Mutating a minibinder against a bacterial SH3 domain from Tepidiphilus

The target, a Tepidiphilus SH3 domain: MKRRGGGLLGTGPSRAFAWLAAALIFVAPVPTHAEGATYRHVTALTPAYLAPGEPVPVFSLLPGTPVEWIQNRGEWAQIRDAEGGLYWVPAANLDDLRTVIVIVDRAEIRSAPDPAAAIVCEVERNVVLALLGTSDGWAEVAAGPLRGFIPRSAVWGL

The starting 66-residue binder: MSEIEEIKEAVKEKLKELGIEDYTLKEEDGEVVAYPEGLDVIYSTIDVMVNNIIRAVALKKRIIES

All structures and outcomes described here were predicted by computation, and none was measured in an experiment.

1. For the binder mutant D47Y/N52K, predicted affinity declined sharply. D47 had hydrogen-bonded to the backbone of target V128, and N52 to that of target V120 and E122. The mutant could not be placed reliably on the target. Short polar side chains may suit these backbone sites better than a bulky ring or a long lysine, though neither mutation was tested alone.

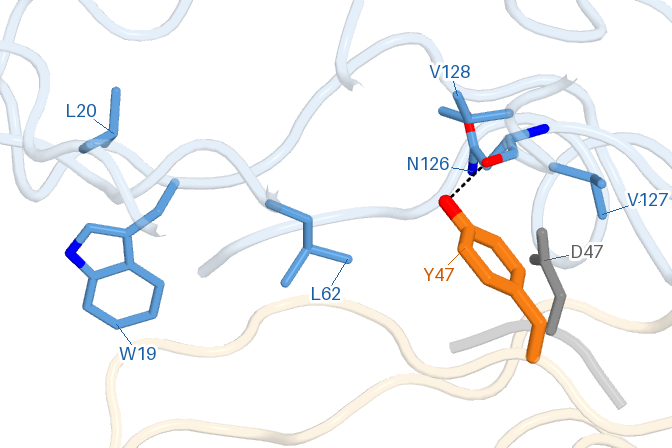
D47Y is shown near target N126, V127 and V128, with the old side chain gray, the new one orange and target residues blue. Each close-up shows one of several predicted models, with close polar atoms joined by dashes; the text counts only contacts that most of the models share.

2. The computed binding call for E3R/Y43F was a loss. Binder position 3, in the first helix, had no lasting contact before or after, and either ring at loop position 43 only grazed target F59 and S60. The binder shifted and its I54 left target C121, but the local contacts did not explain why.

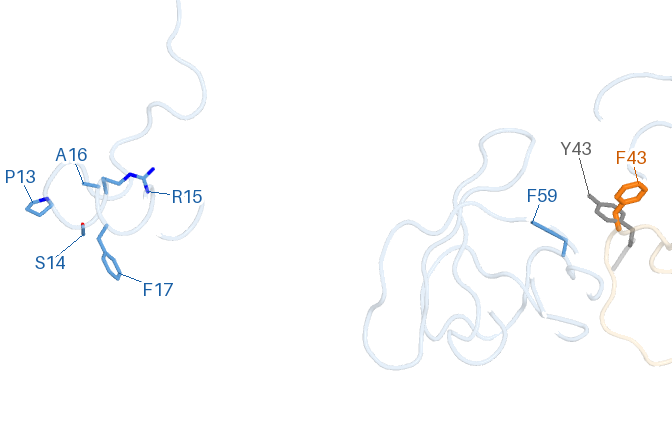
Y43F is shown with target F59 and the stretch from P13 to F17.

3. The modelled grip of D40I/N52G/I53K loosened. In a shifted pose, I40 lay against target P57, V58 and F59 and hydrogen-bonded to S60. However, G52 lost the asparagine's hydrogen bonds to target V120 and E122, and K53 no longer reached target E124. These losses may have outweighed the new packing.

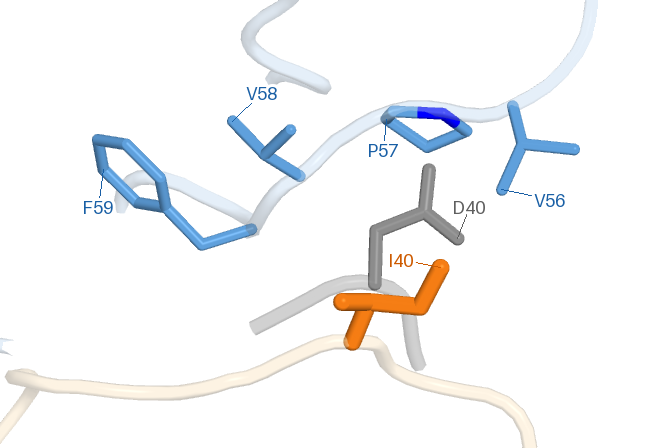
D40I is shown beside target P57, V58 and F59, with the old binder laid onto the new pose.

4. S44V/R55E was expected to bind far less tightly than the working design, still the starting sequence. S44 had rested on target L62, and R55 had formed a salt bridge with target E124. No dependable pose emerged. Putting a carboxylate beside that target glutamate plausibly turned attraction into repulsion, although V44 may have contributed.

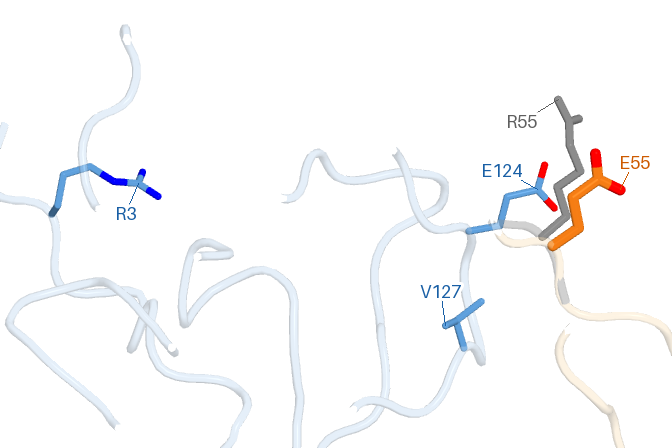
R55E is shown with target R3, E124 and V127.

5. I'd call Y43K/I53K a predicted winner for binding. Where the tyrosine had only brushed the surface, K43 packed against target F59 and formed salt bridges with target D81 and E83. K53, in strand 4, kept the isoleucine's packing and added a salt bridge to target E124, despite the like charge of target R106 nearby. The pose moved, bringing binder L18, T45 and M49 onto target P63, N126 and C121 respectively, while binder I42 and N52 lost packing. Charge pairing probably helped, and this mutant became the working design.

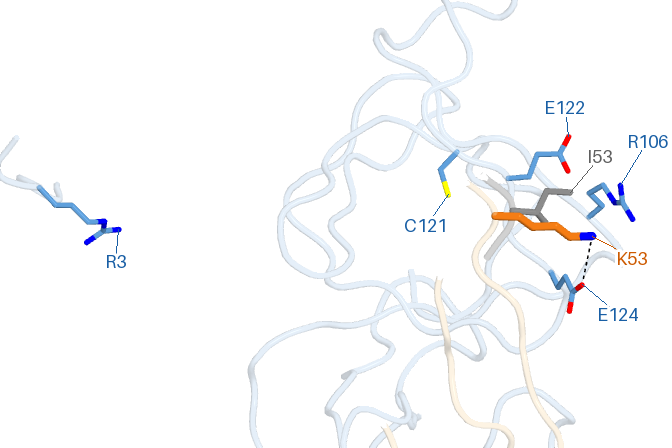
I53K is shown among target R106, E122 and E124.

6. By the model's reckoning, D47M/I54A was a much weaker binder than the working design. M47 touched target V127 and A143 but gave up the hydrogen bond to the target V128 backbone. A54 kept its backbone pairing with target E122 and E124 but fell short of C121. The missing polar anchor, the smaller hydrophobic side chain, or both could have been responsible.

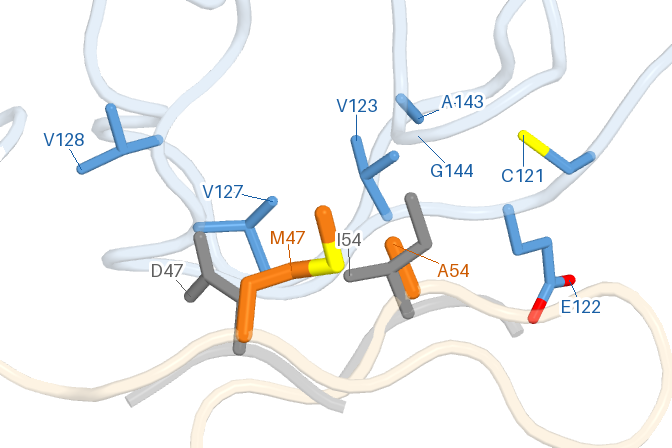
D47M/I54A is shown with target C121, V123, V127, V128 and A143.

7. For A56E/L59F, computed affinity fell steeply. A56 had sat against target N126, its backbone hydrogen-bonded to target E124, while L59 had leaned on target L62. The mutant had no trustworthy pose to inspect, but a glutamate so near target E124 may have been both too large and unfavorably charged.

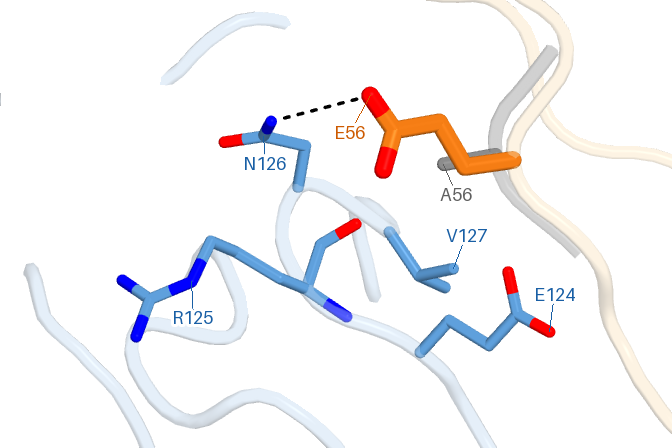
A56E is shown beside target E124, R125, N126 and V127.

8. The predicted binding call for D40W/D47E/M49E was a heavy loss. D40 had lacked a stable partner, but in strand 3, D47 had bonded to the target V128 backbone and M49 had covered target C121 and L146. The model found no convincing complex. A charge on that nonpolar patch would likely be costly, and lengthening the aspartate could have misaligned its hydrogen bond.

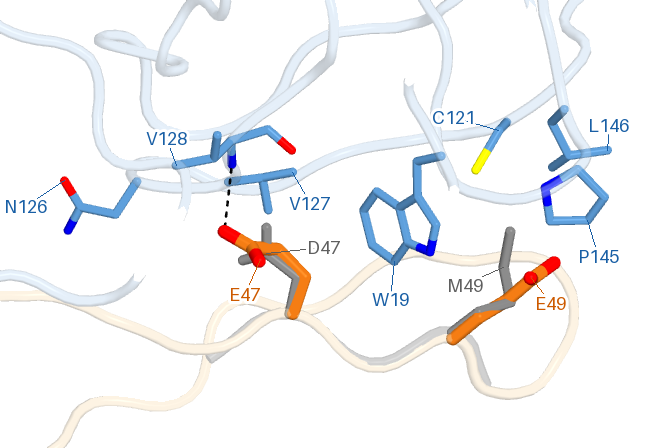
D47E/M49E is shown with target C121, V127, V128 and L146.

9. The modelled grip of I54Y/L59Y loosened greatly. Y59 stayed on target L62, and Y54 kept its backbone pairing while adding hydrogen bonds to the backbone of target A143 and G144. Yet binder positions 54 and 49 both lost touch with target C121. New hydrogen bonds apparently could not replace a close hydrophobic fit.

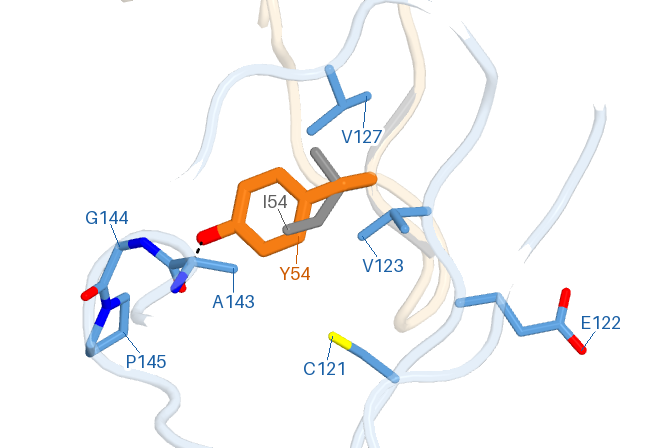
I54Y is shown among target C121, V123, V127, A143 and G144.

10. V41F/I46V was predicted to bind more tightly than the working design, and replaced it. The contacts did not explain the gain. V41 had packed against target V58 and F59 and paired with the S60 backbone, whereas F41 only skimmed target F59 and S60. Binder position 46 remained in marginal contact with target L62.

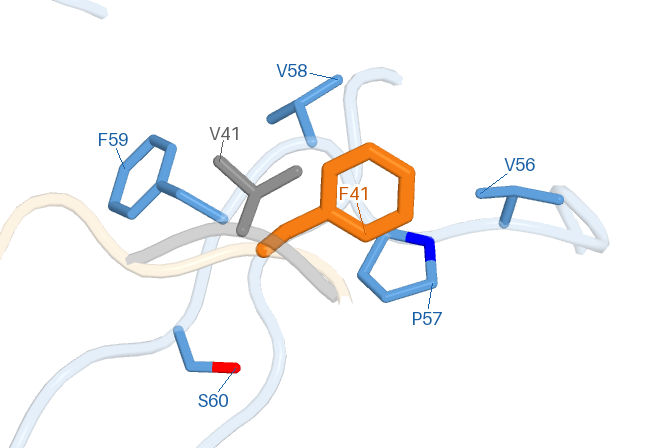
V41F is shown beside target V58, F59 and S60.

11. I'd call L39I/F41L/L59Y a loser by a wide margin in predicted binding. L39 and F41 had made only glancing contacts, while L59 had packed against target L62. The mutant's placement was uncertain, leaving the cause open. L59Y had also appeared in mutant 9, but was isolated in neither case.

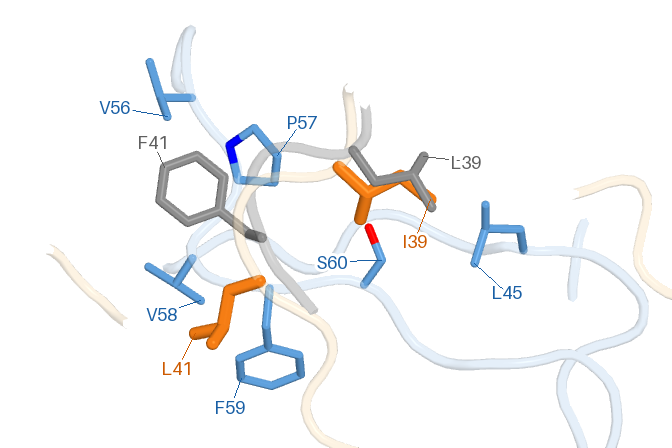
L39I/F41L is shown with target L45, F59 and S60.

12. The model rated I42V/A56V/L59R a far weaker binder than the working design. I42 had hardly met the target, whereas A56 had fitted against target N126 and L59 against target L62. No reliable pose remained. Branched valine may have crowded the alanine's site, or charged arginine may have suited the target leucine poorly.

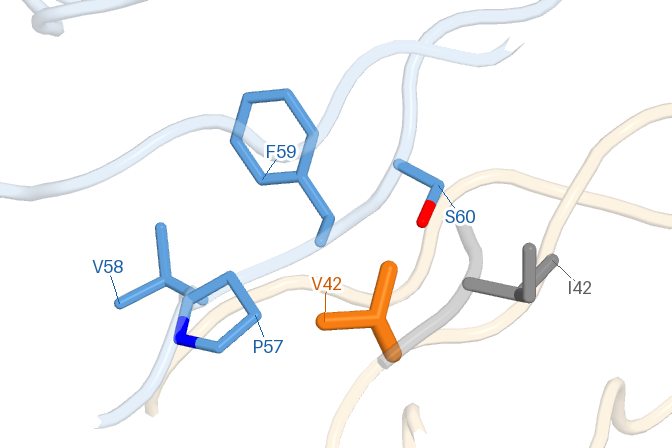
I42V is shown near target V58, F59 and S60.

13. For L39N/F41L/I42T, predicted affinity improved. These loop positions had all been on the fringe of contact. Now N39 packed against target S60 and L41 against target S60 and L62, while T42 had no steady partner. Binder L18 also reached target L62, suggesting a better fit around that leucine. This became the working design. F41L had been part of mutant 11 too, a reminder that a combined result cannot judge each mutation.

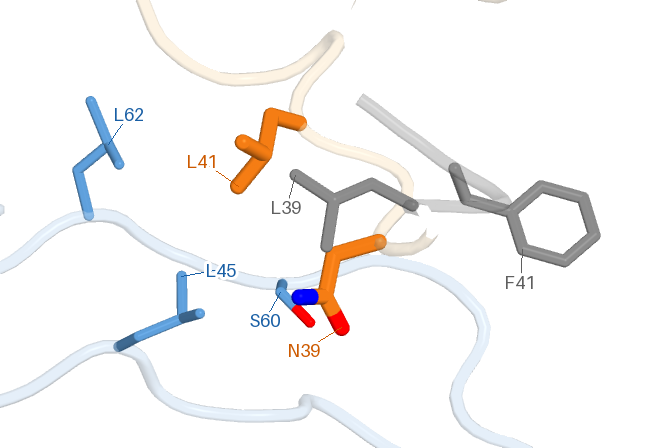
L39N/F41L is shown with target L45, S60 and L62, with the old binder laid onto the new pose.

14. The computed binding call for N52V/I54V was a large loss. N52 had hydrogen-bonded to target V120 and E122, and I54 had nestled among target C121, V123 and V127. The mutant yielded no credible complex. Valine lacks asparagine's polar amide and is a carbon smaller than isoleucine, so both sites may have suffered.

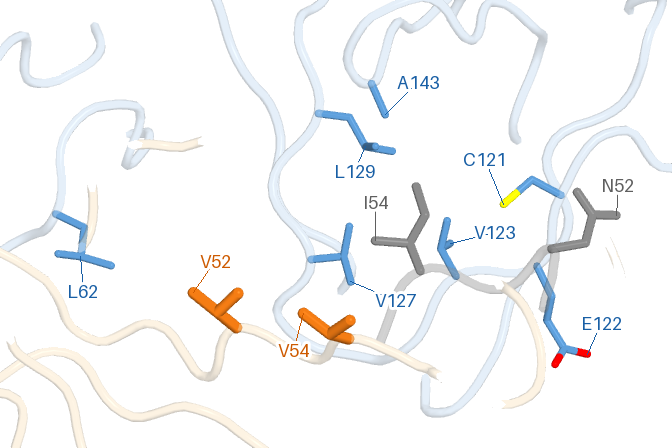
N52V/I54V is shown near target C121, E122, V123 and V127, with the mutant laid onto the earlier design's pose.

15. The predicted grip of L41I/R55F slackened markedly. I41 only grazed target L45 and S60, and neither it nor binder L18 held target L62. F55 lay against target E124 as the arginine had, but without a complementary charge, and binder M49 moved from target C121 to L146. Branching nearer the backbone at position 41 may have disturbed the loop, though the lost charge could also have mattered.

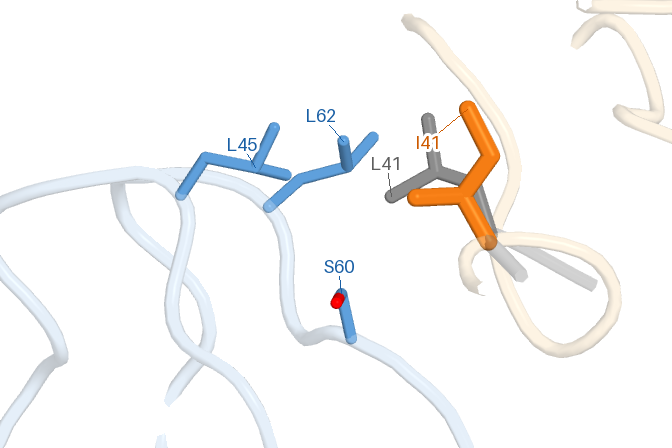
L41I is shown with target L45, S60 and L62.

16. N52G/A56L was expected to bind much less tightly than the working design. N52 had bonded to the target V120 backbone and A56 had sat close to target N126; the mutant could not be positioned with confidence. Glycine offers no side-chain hydrogen bond, and leucine may have been too big, as the earlier replacements for A56 may have been.

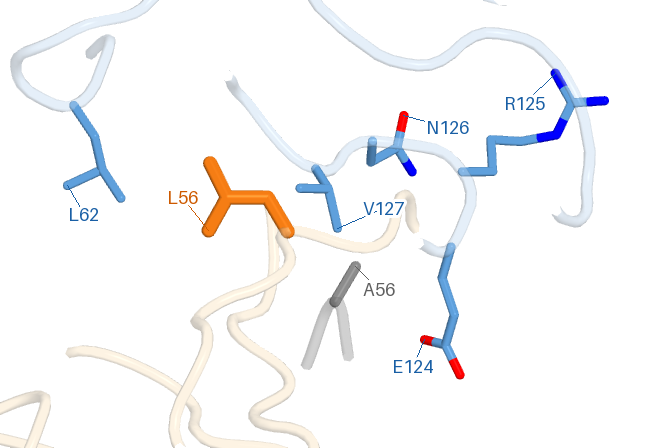
A56L is shown near target E124, N126 and V127, with the mutant laid onto the earlier design's pose.

17. I'd call N39P/D40E/K53Y a heavy loser in modelled binding. In the working design, N39 touched target S60, D40 lay on target F59 and paired with the S60 backbone, and K53 formed a salt bridge with target E124. No clear pose was found. Tyrosine could not supply that salt bridge, and proline may have restricted the loop.

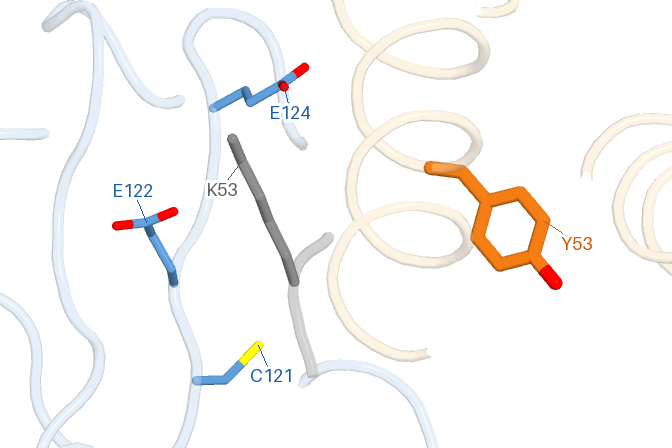
K53Y is shown beside target C121, E122 and E124, with the mutant laid onto the earlier design's pose.

18. By the model's reckoning, E6K/N39L/K53I bound far more weakly than the working design. E6 had made no persistent contact, while the other mutations restored starting residues in place of N39, on target S60, and K53, paired with target E124. The complex was too uncertain to interpret, but losing the lysine's charge was again a plausible cause.

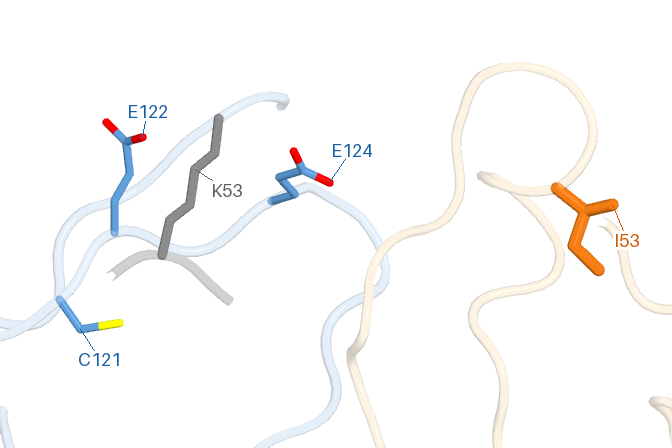
K53I is shown beside target C121, E122 and E124, with the mutant laid onto the earlier design's pose.

The best design was mutant 13, carrying L39N/V41L/I42T/Y43K/I46V/I53K relative to the start. It was predicted to bind far better than the starting binder, with a confidently modelled interface.

Its sequence: MSEIEEIKEAVKEKLKELGIEDYTLKEEDGEVVAYPEGNDLTKSTVDVMVNNKIRAVALKKRIIES

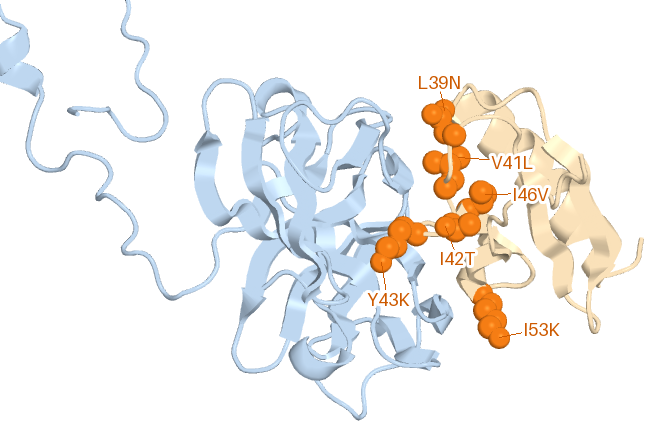
The final complex is shown with the target pale blue, the binder pale orange and the side chains that differ from the start as orange spheres.

The predictions favored a binder whose strand 4 paired with the target backbone at E122 and E124, with isoleucine at binder position 54 against target C121, V123 and V127. Around it they favored the binder's short polar D47 and N52 for bonding to target backbone, nonpolar M49 on target C121, and a small A56. Positive residues suited the acidic sites, with binder K43 facing target D81 and E83, and binder K53 and R55 beside target E124. Lysine at 53 was no guarantee, however, since it also appeared in a losing mutant. Leucines at binder positions 18, 41 and 59 gathered around target L62.

Because every mutant combined mutations, these preferences remain inferences. On that footing, the predictions favored avoiding a larger or smaller residue at binder position 54, extra bulk at 56, acids at 49, 55 or 56, replacement of D47, N52 or L59, and removal of positive charge near target E124.